Designing a minibinder against the UPF0102 protein XOO3617

The target is XOO3617, a UPF0102 family protein from Xanthomonas oryzae pv. oryzae. Its site is a mostly helical surface, rich in leucine and alanine, with loops alongside. The structures and binding outcomes described here all come from computation, and none has been measured.

Target sequence: MPAARQQRGAGVEAAARALLEQAGLRLVVGNANYRGGELDLVMRDGQSLVFVEVRYRRDDRFGGGAASVDWRKRRKLVLAAQLFLGAHPALAALPCRFDVVDASGEPPVLHWIRDAFRADDC

Starting binder, 68 residues: PKTRADYFVENAYFVYKAMKEAGYSKEEIEKAMEVFEKVLEEIAKENYDESSKRAMKIIEKIKELVEQ

Predicted complex (target, then binder):
Amino acid sequence: MPAARQQRGAGVEAAARALLEQAGLRLVVGNANYRGGELDLVMRDGQSLVFVEVRYRRDDRFGGGAASVDWRKRRKLVLAAQLFLGAHPALAALPCRFDVVDASGEPPVLHWIRDAFRADDC
Amino acid sequence: PKTRADYFVENAYFVYKAMKEAGYSKEEIEKAMEVFEKVLEEIAKENYDESSKRAMKIIEKIKELVEQ
Repeated sequence: MPAARQQRGAGVEAAARALLEQAGLRLVVGNANYRGGELDLVMRDGQSLVFVEVRYRRDDRFGGGAASVDWRKRRKLVLAAQLFLGAHPALAALPCRFDVVDASGEPPVLHWIRDAFRADDC
Repeated sequence: PKTRADYFVENAYFVYKAMKEAGYSKEEIEKAMEVFEKVLEEIAKENYDESSKRAMKIIEKIKELVEQ
């Protein structure tokens, strides 16, 4: 059960990465883990850092967008992003944003939400 | 509008708060702030202005907070 769930999540995350790379974003790091939070994908979009949360839901009744990322998850994502900048101070002068890739169904259909929520310059 | 120096030191402050919240040791936070200070010094050398002066004062204040 945990292995199957983790394998499904990894496949969806790889598909999300491919979608973003096709759009011209470049990977900085995947699956960065910090005390108190983790980042699914950290990407560069030109001179901007993009922290990407990848979500998967088996059914498709989820509405996408910033409203669907609860405040606890947003707080953890912001914390992890800030800890990422602590580990990469040379990147700390870049503007940042948070994107979401919603994946639903089987096979998964991906929906990329640019600038899904604000952390006011991370 | 914010300059590079303003933006940078705001991020340094957010990193300080994040490290405290996440339970990093005083020593770990001190080391991180020293690295941020060195990077800010390089930014200031490129464009020494009022925002760079302001940012340097702010990072000194953050280092004082760590000492507490």

The binder meets the target mainly through its first two helices. On helix 1, Tyr7, Phe8 and Asn11 lie around target Ala92 to Pro95, while Phe14, Val15 and Ala18 lie along target Gln82 to Gly86. On helix 2, Val35 and Phe36 touch target Pro89. Each mutant is made from and compared with the working design, the best so far, which at first is the starting binder.

Problem. What does A12M + V66Q, in helices 1 and 3, do?

Solution. The pair is expected to hurt. Neither original residue keeps contact with the target, and the mutant cannot be placed reliably, so contacts do not explain the loss. A disturbance of the binder's own fold is one possibility.

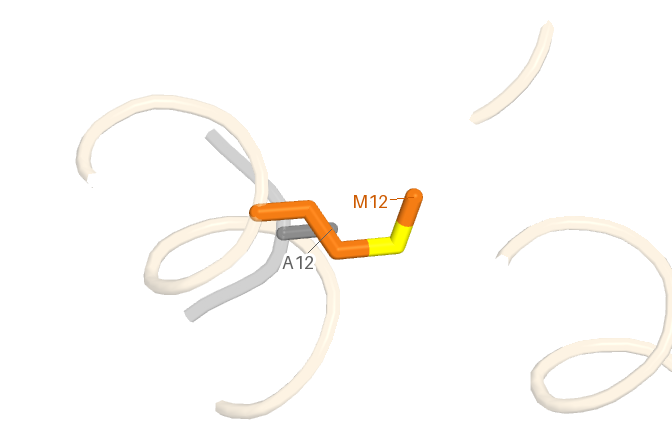
A12M laid onto the earlier design's pose, with the old side chain gray and the new one orange; target residues, blue in close-ups, are too distant to appear here. These views use one predicted model apiece and draw its polar contacts as dashes; the description keeps to bonds found in a majority of the models.

Problem. How does A18L, in helix 1, fare?

Solution. It is predicted to weaken binding greatly. Binder Ala18 rests against target Leu83, whereas the leucine mutant has no dependable bound position. Alanine's methyl group probably fits a space too tight for leucine.

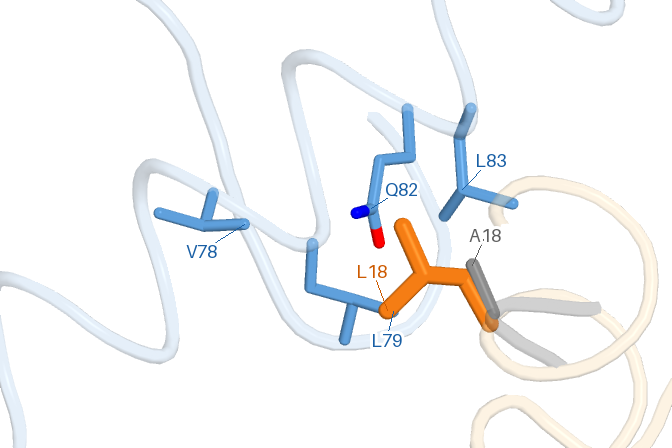
A18L laid onto the earlier design's pose, with target Val78, Leu79, Gln82 and Leu83.

Problem. What follows from A32V, in helix 2?

Solution. This mutant is expected to be a much stronger binder and becomes the working design. Binder Ala32 has no lasting contact, but Val32 reaches target Gly86. Glycine lacks a side chain, so valine plausibly fills the hollow it leaves on the target helix. Elsewhere, target Arg35 trades its salt bridge with binder Glu28 for a hydrogen bond to the backbone of binder Ala22.

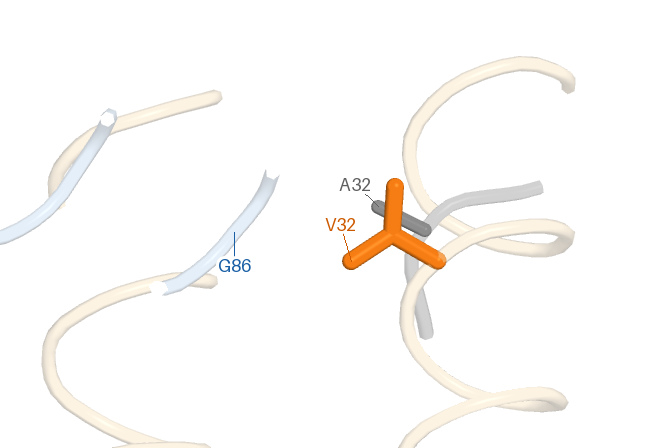
A32V beside target Gly86.

Problem. What is the effect of F8L, in helix 1?

Solution. The change is expected to hurt. Leucine touches target Ala92 and Ala93 just as phenylalanine does, but binder Ala22 loses its contact and hydrogen bond with target Arg35, and binder Phe36 leaves target Gly86. The smaller side chain may alter how the whole binder sits.

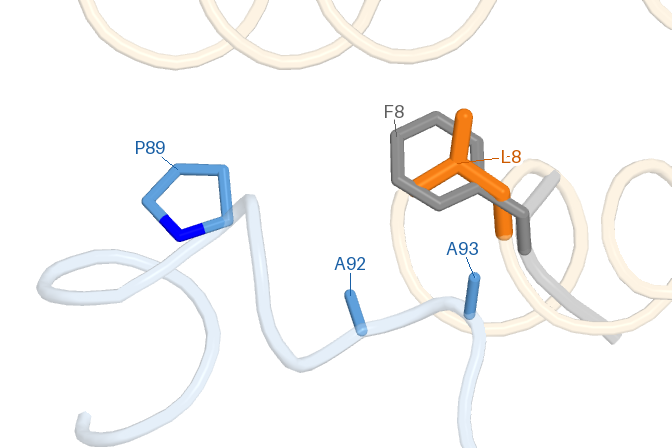
F8L with target Pro89, Ala92 and Ala93.

Problem. How does N11F + F14Q + A22L, all in helix 1, compare?

Solution. A much weaker binder is expected, with no trustworthy placement. In the working design, Asn11 touches target Leu85 and hydrogen bonds to the backbone of target Ala92, Phe14 meets target Gln82 and Asp121, and Ala22 meets target Arg35 and Leu83. A phenylalanine side chain cannot make asparagine's hydrogen bond, and leucine may crowd position 22, but no single change can be blamed.

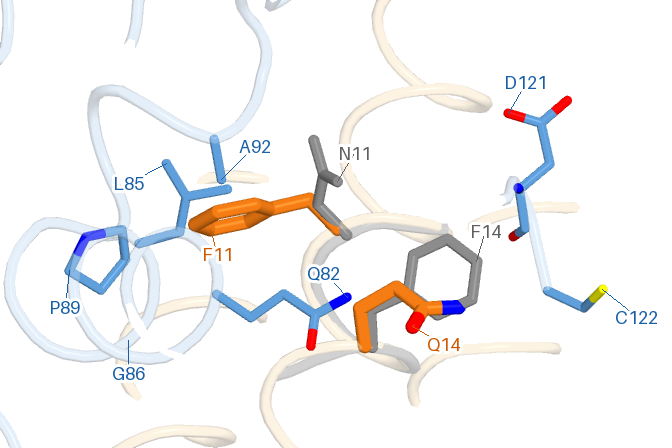
N11F + F14Q laid onto the earlier design's pose, with target residues including Gln82, Leu85, Ala92 and Asp121.

Problem. What happens with F8L + F14L + S52V, in helices 1 and 3?

Solution. The combination is predicted to strengthen binding, and all three changes are carried forward. Binder Leu8 still meets target Ala92 and Ala93, Leu14 keeps target Gln82 but not Asp121, and position 52 stays off the interface. Target Arg35 switches from the backbone of binder Ala22 back to binder Glu28, binder Val39 gains target Ala90, and binder Phe36 loses target Gly86. Since F8L alone is expected to hurt, the gain presumably involves F14L, S52V or an interplay among the three.

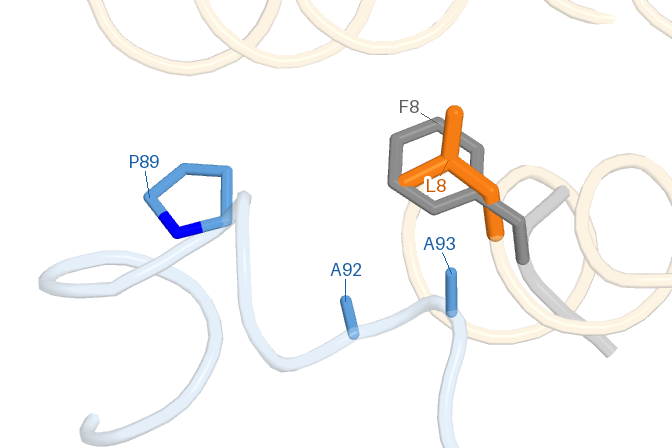
F8L near target Pro89, Ala92 and Ala93.

Problem. What does L8M + V15L + Y24K, in helix 1 and the following loop, do?

Solution. It is expected to hurt badly. Before the changes, binder Leu8 lies on target Ala92 and Ala93, Val15 on target Leu85 and Gly86, and Tyr24 on target Arg35 and Leu83. The mutant's position is uncertain. Leu15 may be too long for its space, and Lys24 could be repelled by target Arg35, though neither effect is isolated.

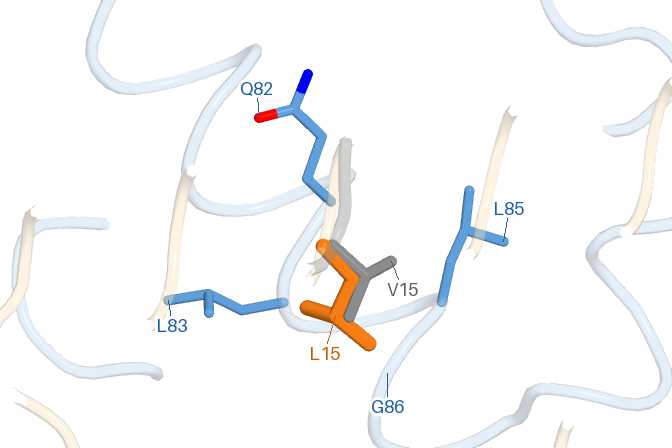
V15L laid onto the earlier design's pose, with target Gln82, Leu83, Leu85 and Gly86.

Problem. How does L8K + A22G + Y24L, in the same helix and loop, fare?

Solution. It is predicted to weaken binding, and the binder sits differently. Position 8 leaves target Ala92 and Ala93, its lysine only grazing target Gln82 and Cys122. Binder Gly22 loses target Leu83 and just brushes Arg35, while binder Leu24 keeps target Leu83 but loses Arg35. A charge probably suits the alanine patch poorly, and glycine may loosen the helix.

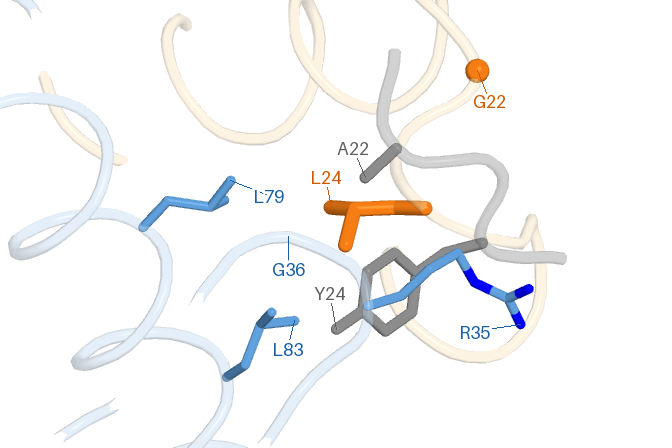
Y24L + A22G, the old binder laid onto the new pose, with target Arg35, Gly36, Leu79 and Leu83.

Problem. What comes of E21K + V35K, in helices 1 and 2?

Solution. The pair is expected to help and joins the working design. Binder Glu21 forms a salt bridge with target Arg75, whereas Lys21 puts a positive charge beside that arginine. Binder Lys35 touches target Pro89 as valine does, presumably through its hydrocarbon stem. These contacts do not explain the gain, and neither change can take sole credit.

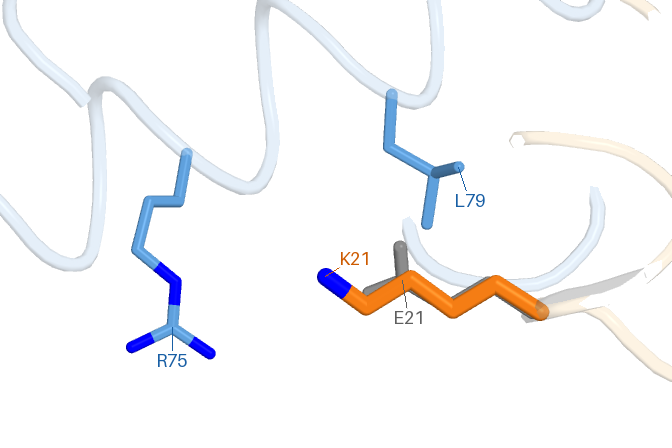
E21K with target Arg75 and Leu79.

Problem. What is the effect of R4K + L14F + K21L, along helix 1?

Solution. Predicted binding is about the same, so the working design stays. Either residue at position 4 skims target Ala93, and either at 14 meets target Gln82. Binder Leu21 removes the positive charge near target Arg75 but hardly reaches target Leu79. These positions seem tolerant, unless opposing effects cancel.

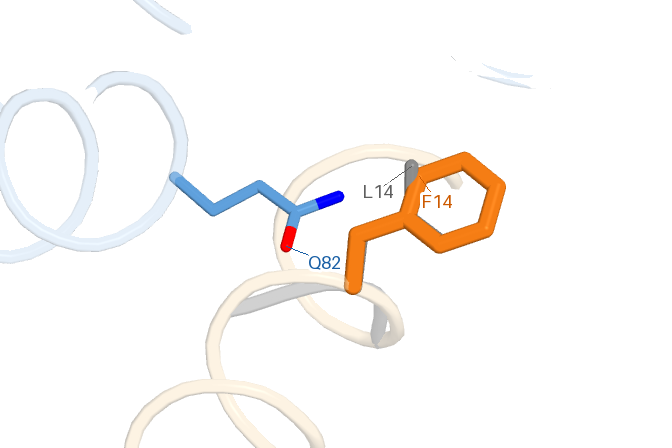
L14F beside target Gln82.

Problem. How does V39I, in helix 2, compare?

Solution. It is expected neither to help nor to hurt, and is not kept. Both branched, nonpolar side chains lie against target Pro89 and Ala90, and isoleucine's extra carbon finds no new partner.

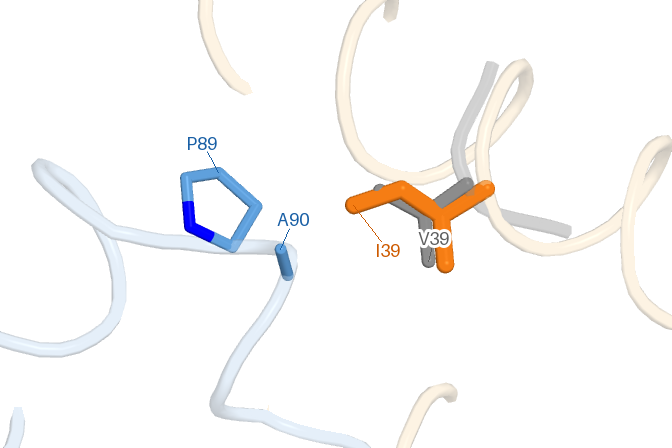
V39I with target Pro89 and Ala90.

Problem. What happens with L14W + Y24M + E28D, spanning helix 1, the loop and helix 2?

Solution. This mutant is expected to be a far weaker binder. Its Trp14 still meets target Gln82, but Met24 loses tyrosine's contact with target Arg35 and only brushes Leu83. The shorter Asp28 loses the salt bridge to Arg35, and the backbone of binder Gly23 loses its hydrogen bond to the same arginine. Binder Ala22 and Val39 also part from target Leu83 and Ala90, respectively. Releasing Arg35 is a plausible cause, though tryptophan's bulk may contribute.

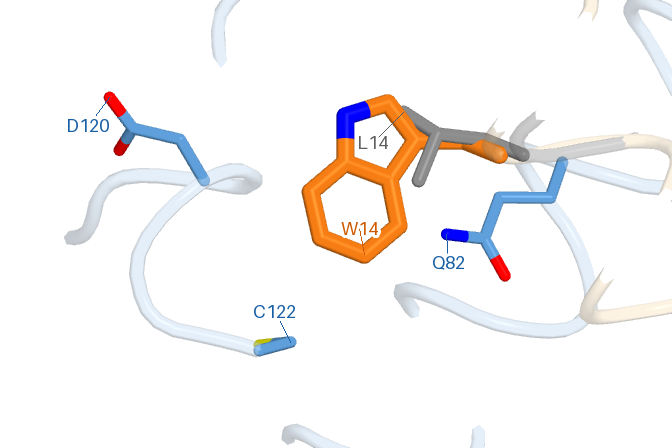
L14W with target Gln82, Asp120 and Cys122.

Problem. What does D6E + K45A + I59F, one change in each helix, do?

Solution. Binding is predicted to stay much as it is, and the working design stands. None of these positions holds a contact with the target before or after, which probably explains the indifference.

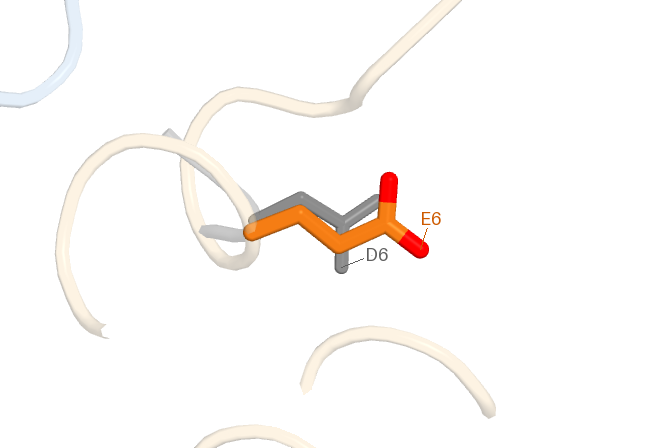
D6E, with no target residue near enough to draw.

Problem. How does L8A + K35V + I43F, in helices 1 and 2, fare?

Solution. It is predicted to weaken binding sharply, leaving the bound arrangement unclear. In the working design, Leu8 covers target Ala92 and Ala93, Lys35 meets target Pro89, and Ile43 grazes target Ala93. Ala8 may leave a gap, Phe43 may crowd its neighbours, and Val35 undoes half of an earlier favorable pair. Their shares cannot be separated.

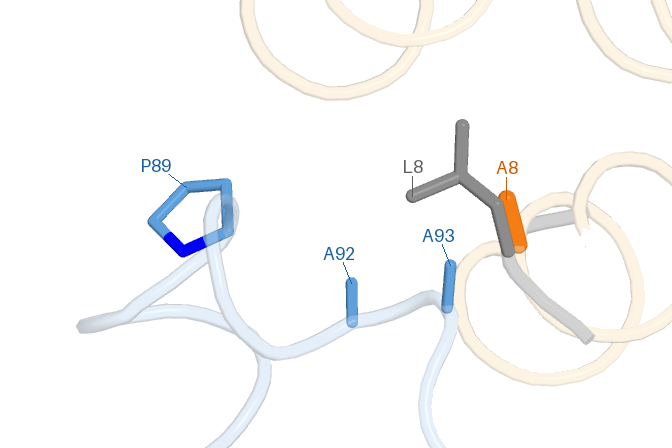
L8A with target Pro89, Ala92 and Ala93.

Problem. What follows from L8P + A18L, both in helix 1?

Solution. The pair is expected to hurt severely, and the binder shifts position. Binder Pro8 loses target Ala92 and Ala93, while position 18 moves from target Gln82 to Arg75 and Leu79. Proline tends to disrupt helices, but A18L alone is predicted to be very damaging in the starting binder, so proline need not be the main cause.

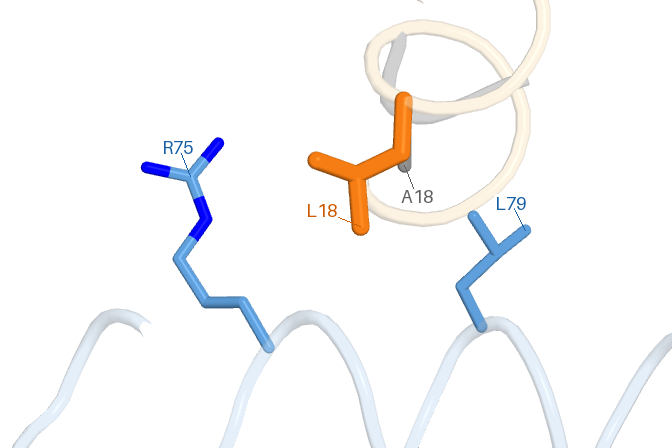
A18L, the old binder laid onto the new pose, with target Arg75 and Leu79.

Problem. What is the effect of V32T, in helix 2?

Solution. The mutant is expected to bind about equally well, and valine stays. Threonine keeps the contact with target Gly86, which binder Phe36 now also touches. Threonine has valine's branched shape with a hydroxyl replacing one methyl, suggesting that shape matters more here than a wholly nonpolar surface.

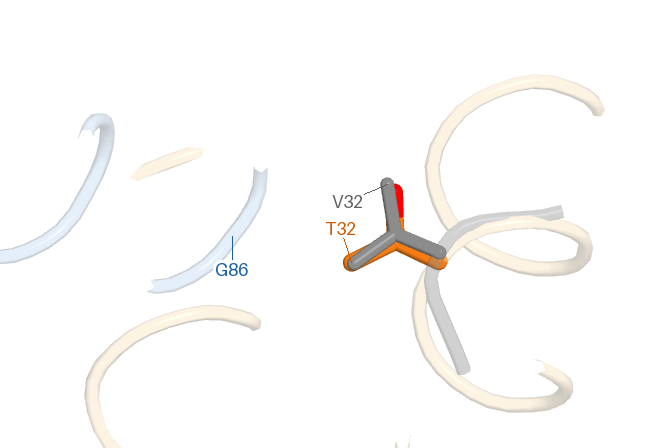
V32T beside target Gly86.

Problem. How does A18M, in helix 1, compare?

Solution. A far weaker binder is expected. Binder Ala18 touches target Gln82, and Met18 adds target Leu79 and Leu83. Binder Val15 gains target Gln82 and Phe36 gains target Gly86, but binder Leu14, Val15 and Ala22 lose target Gln82, Leu85 and Leu83, respectively. As with leucine, the likely trouble is bulk that unseats helix 1, even though the new side chain makes contacts of its own.

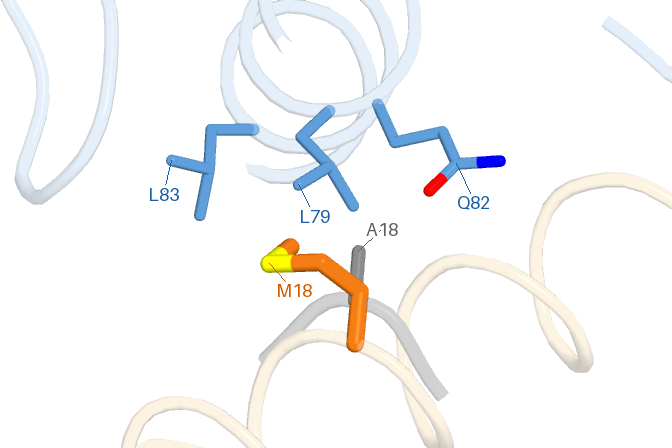
A18M with target Leu79, Gln82 and Leu83.

Problem. What does R4K, near the start of helix 1, do alone?

Solution. It is predicted to leave binding essentially unchanged and is not adopted. Arginine and lysine are both long and positive, and each makes only glancing contact with target Ala93, so little seems to depend on the choice.

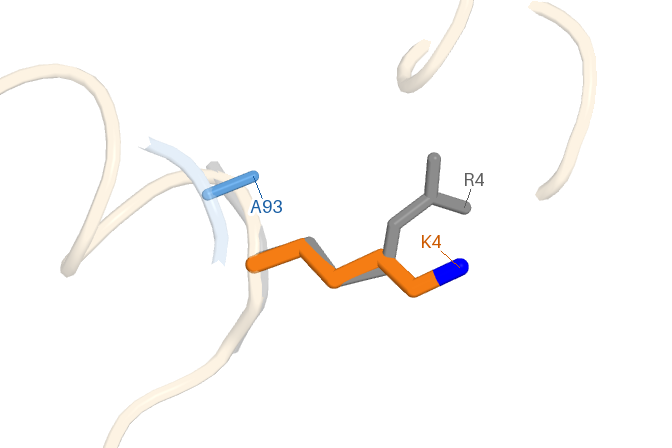
R4K beside target Ala93.

The best design overall carries F8L + F14L + E21K + A32V + V35K + S52V. It is expected to be a much stronger binder than the start, and its interface is modelled with confidence.

Final sequence: PKTRADYLVENAYLVYKAMKKAGYSKEEIEKVMEKFEKVLEEIAKENYDESVKRAMKIIEKIKELVEQ

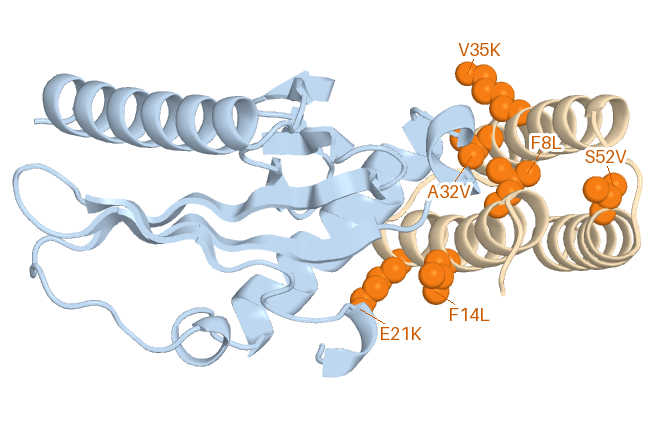
The whole final complex, with the target pale blue, the binder pale orange and the side chains that differ from the start as orange spheres.

The predictions favor a largely nonpolar face whose side chains match the target's relief. The clearest preferences are a small branched residue, valine or threonine, at binder position 32 over target Gly86, and alanine at position 18 beside target Gln82. Binder Tyr7 and a sizeable nonpolar residue at 8 cover target Ala92 to Pro95, while Phe36 and a valine or isoleucine at 39 gather around target Pro89. The favored designs also keep binder Asn11 for its hydrogen bond to the backbone of target Ala92, Val15 against target Leu85, and Tyr24 and Glu28 near target Arg35, although these four are changed only in combinations. Position 14 appears to accept leucine or phenylalanine, and the lysines at 21 and 35 are supported only as a pair.

Above all, the predictions argue against leucine or methionine at position 18. With less certainty, they also disfavor a charged, tiny or helix-breaking residue at 8, and changes that release target Arg35.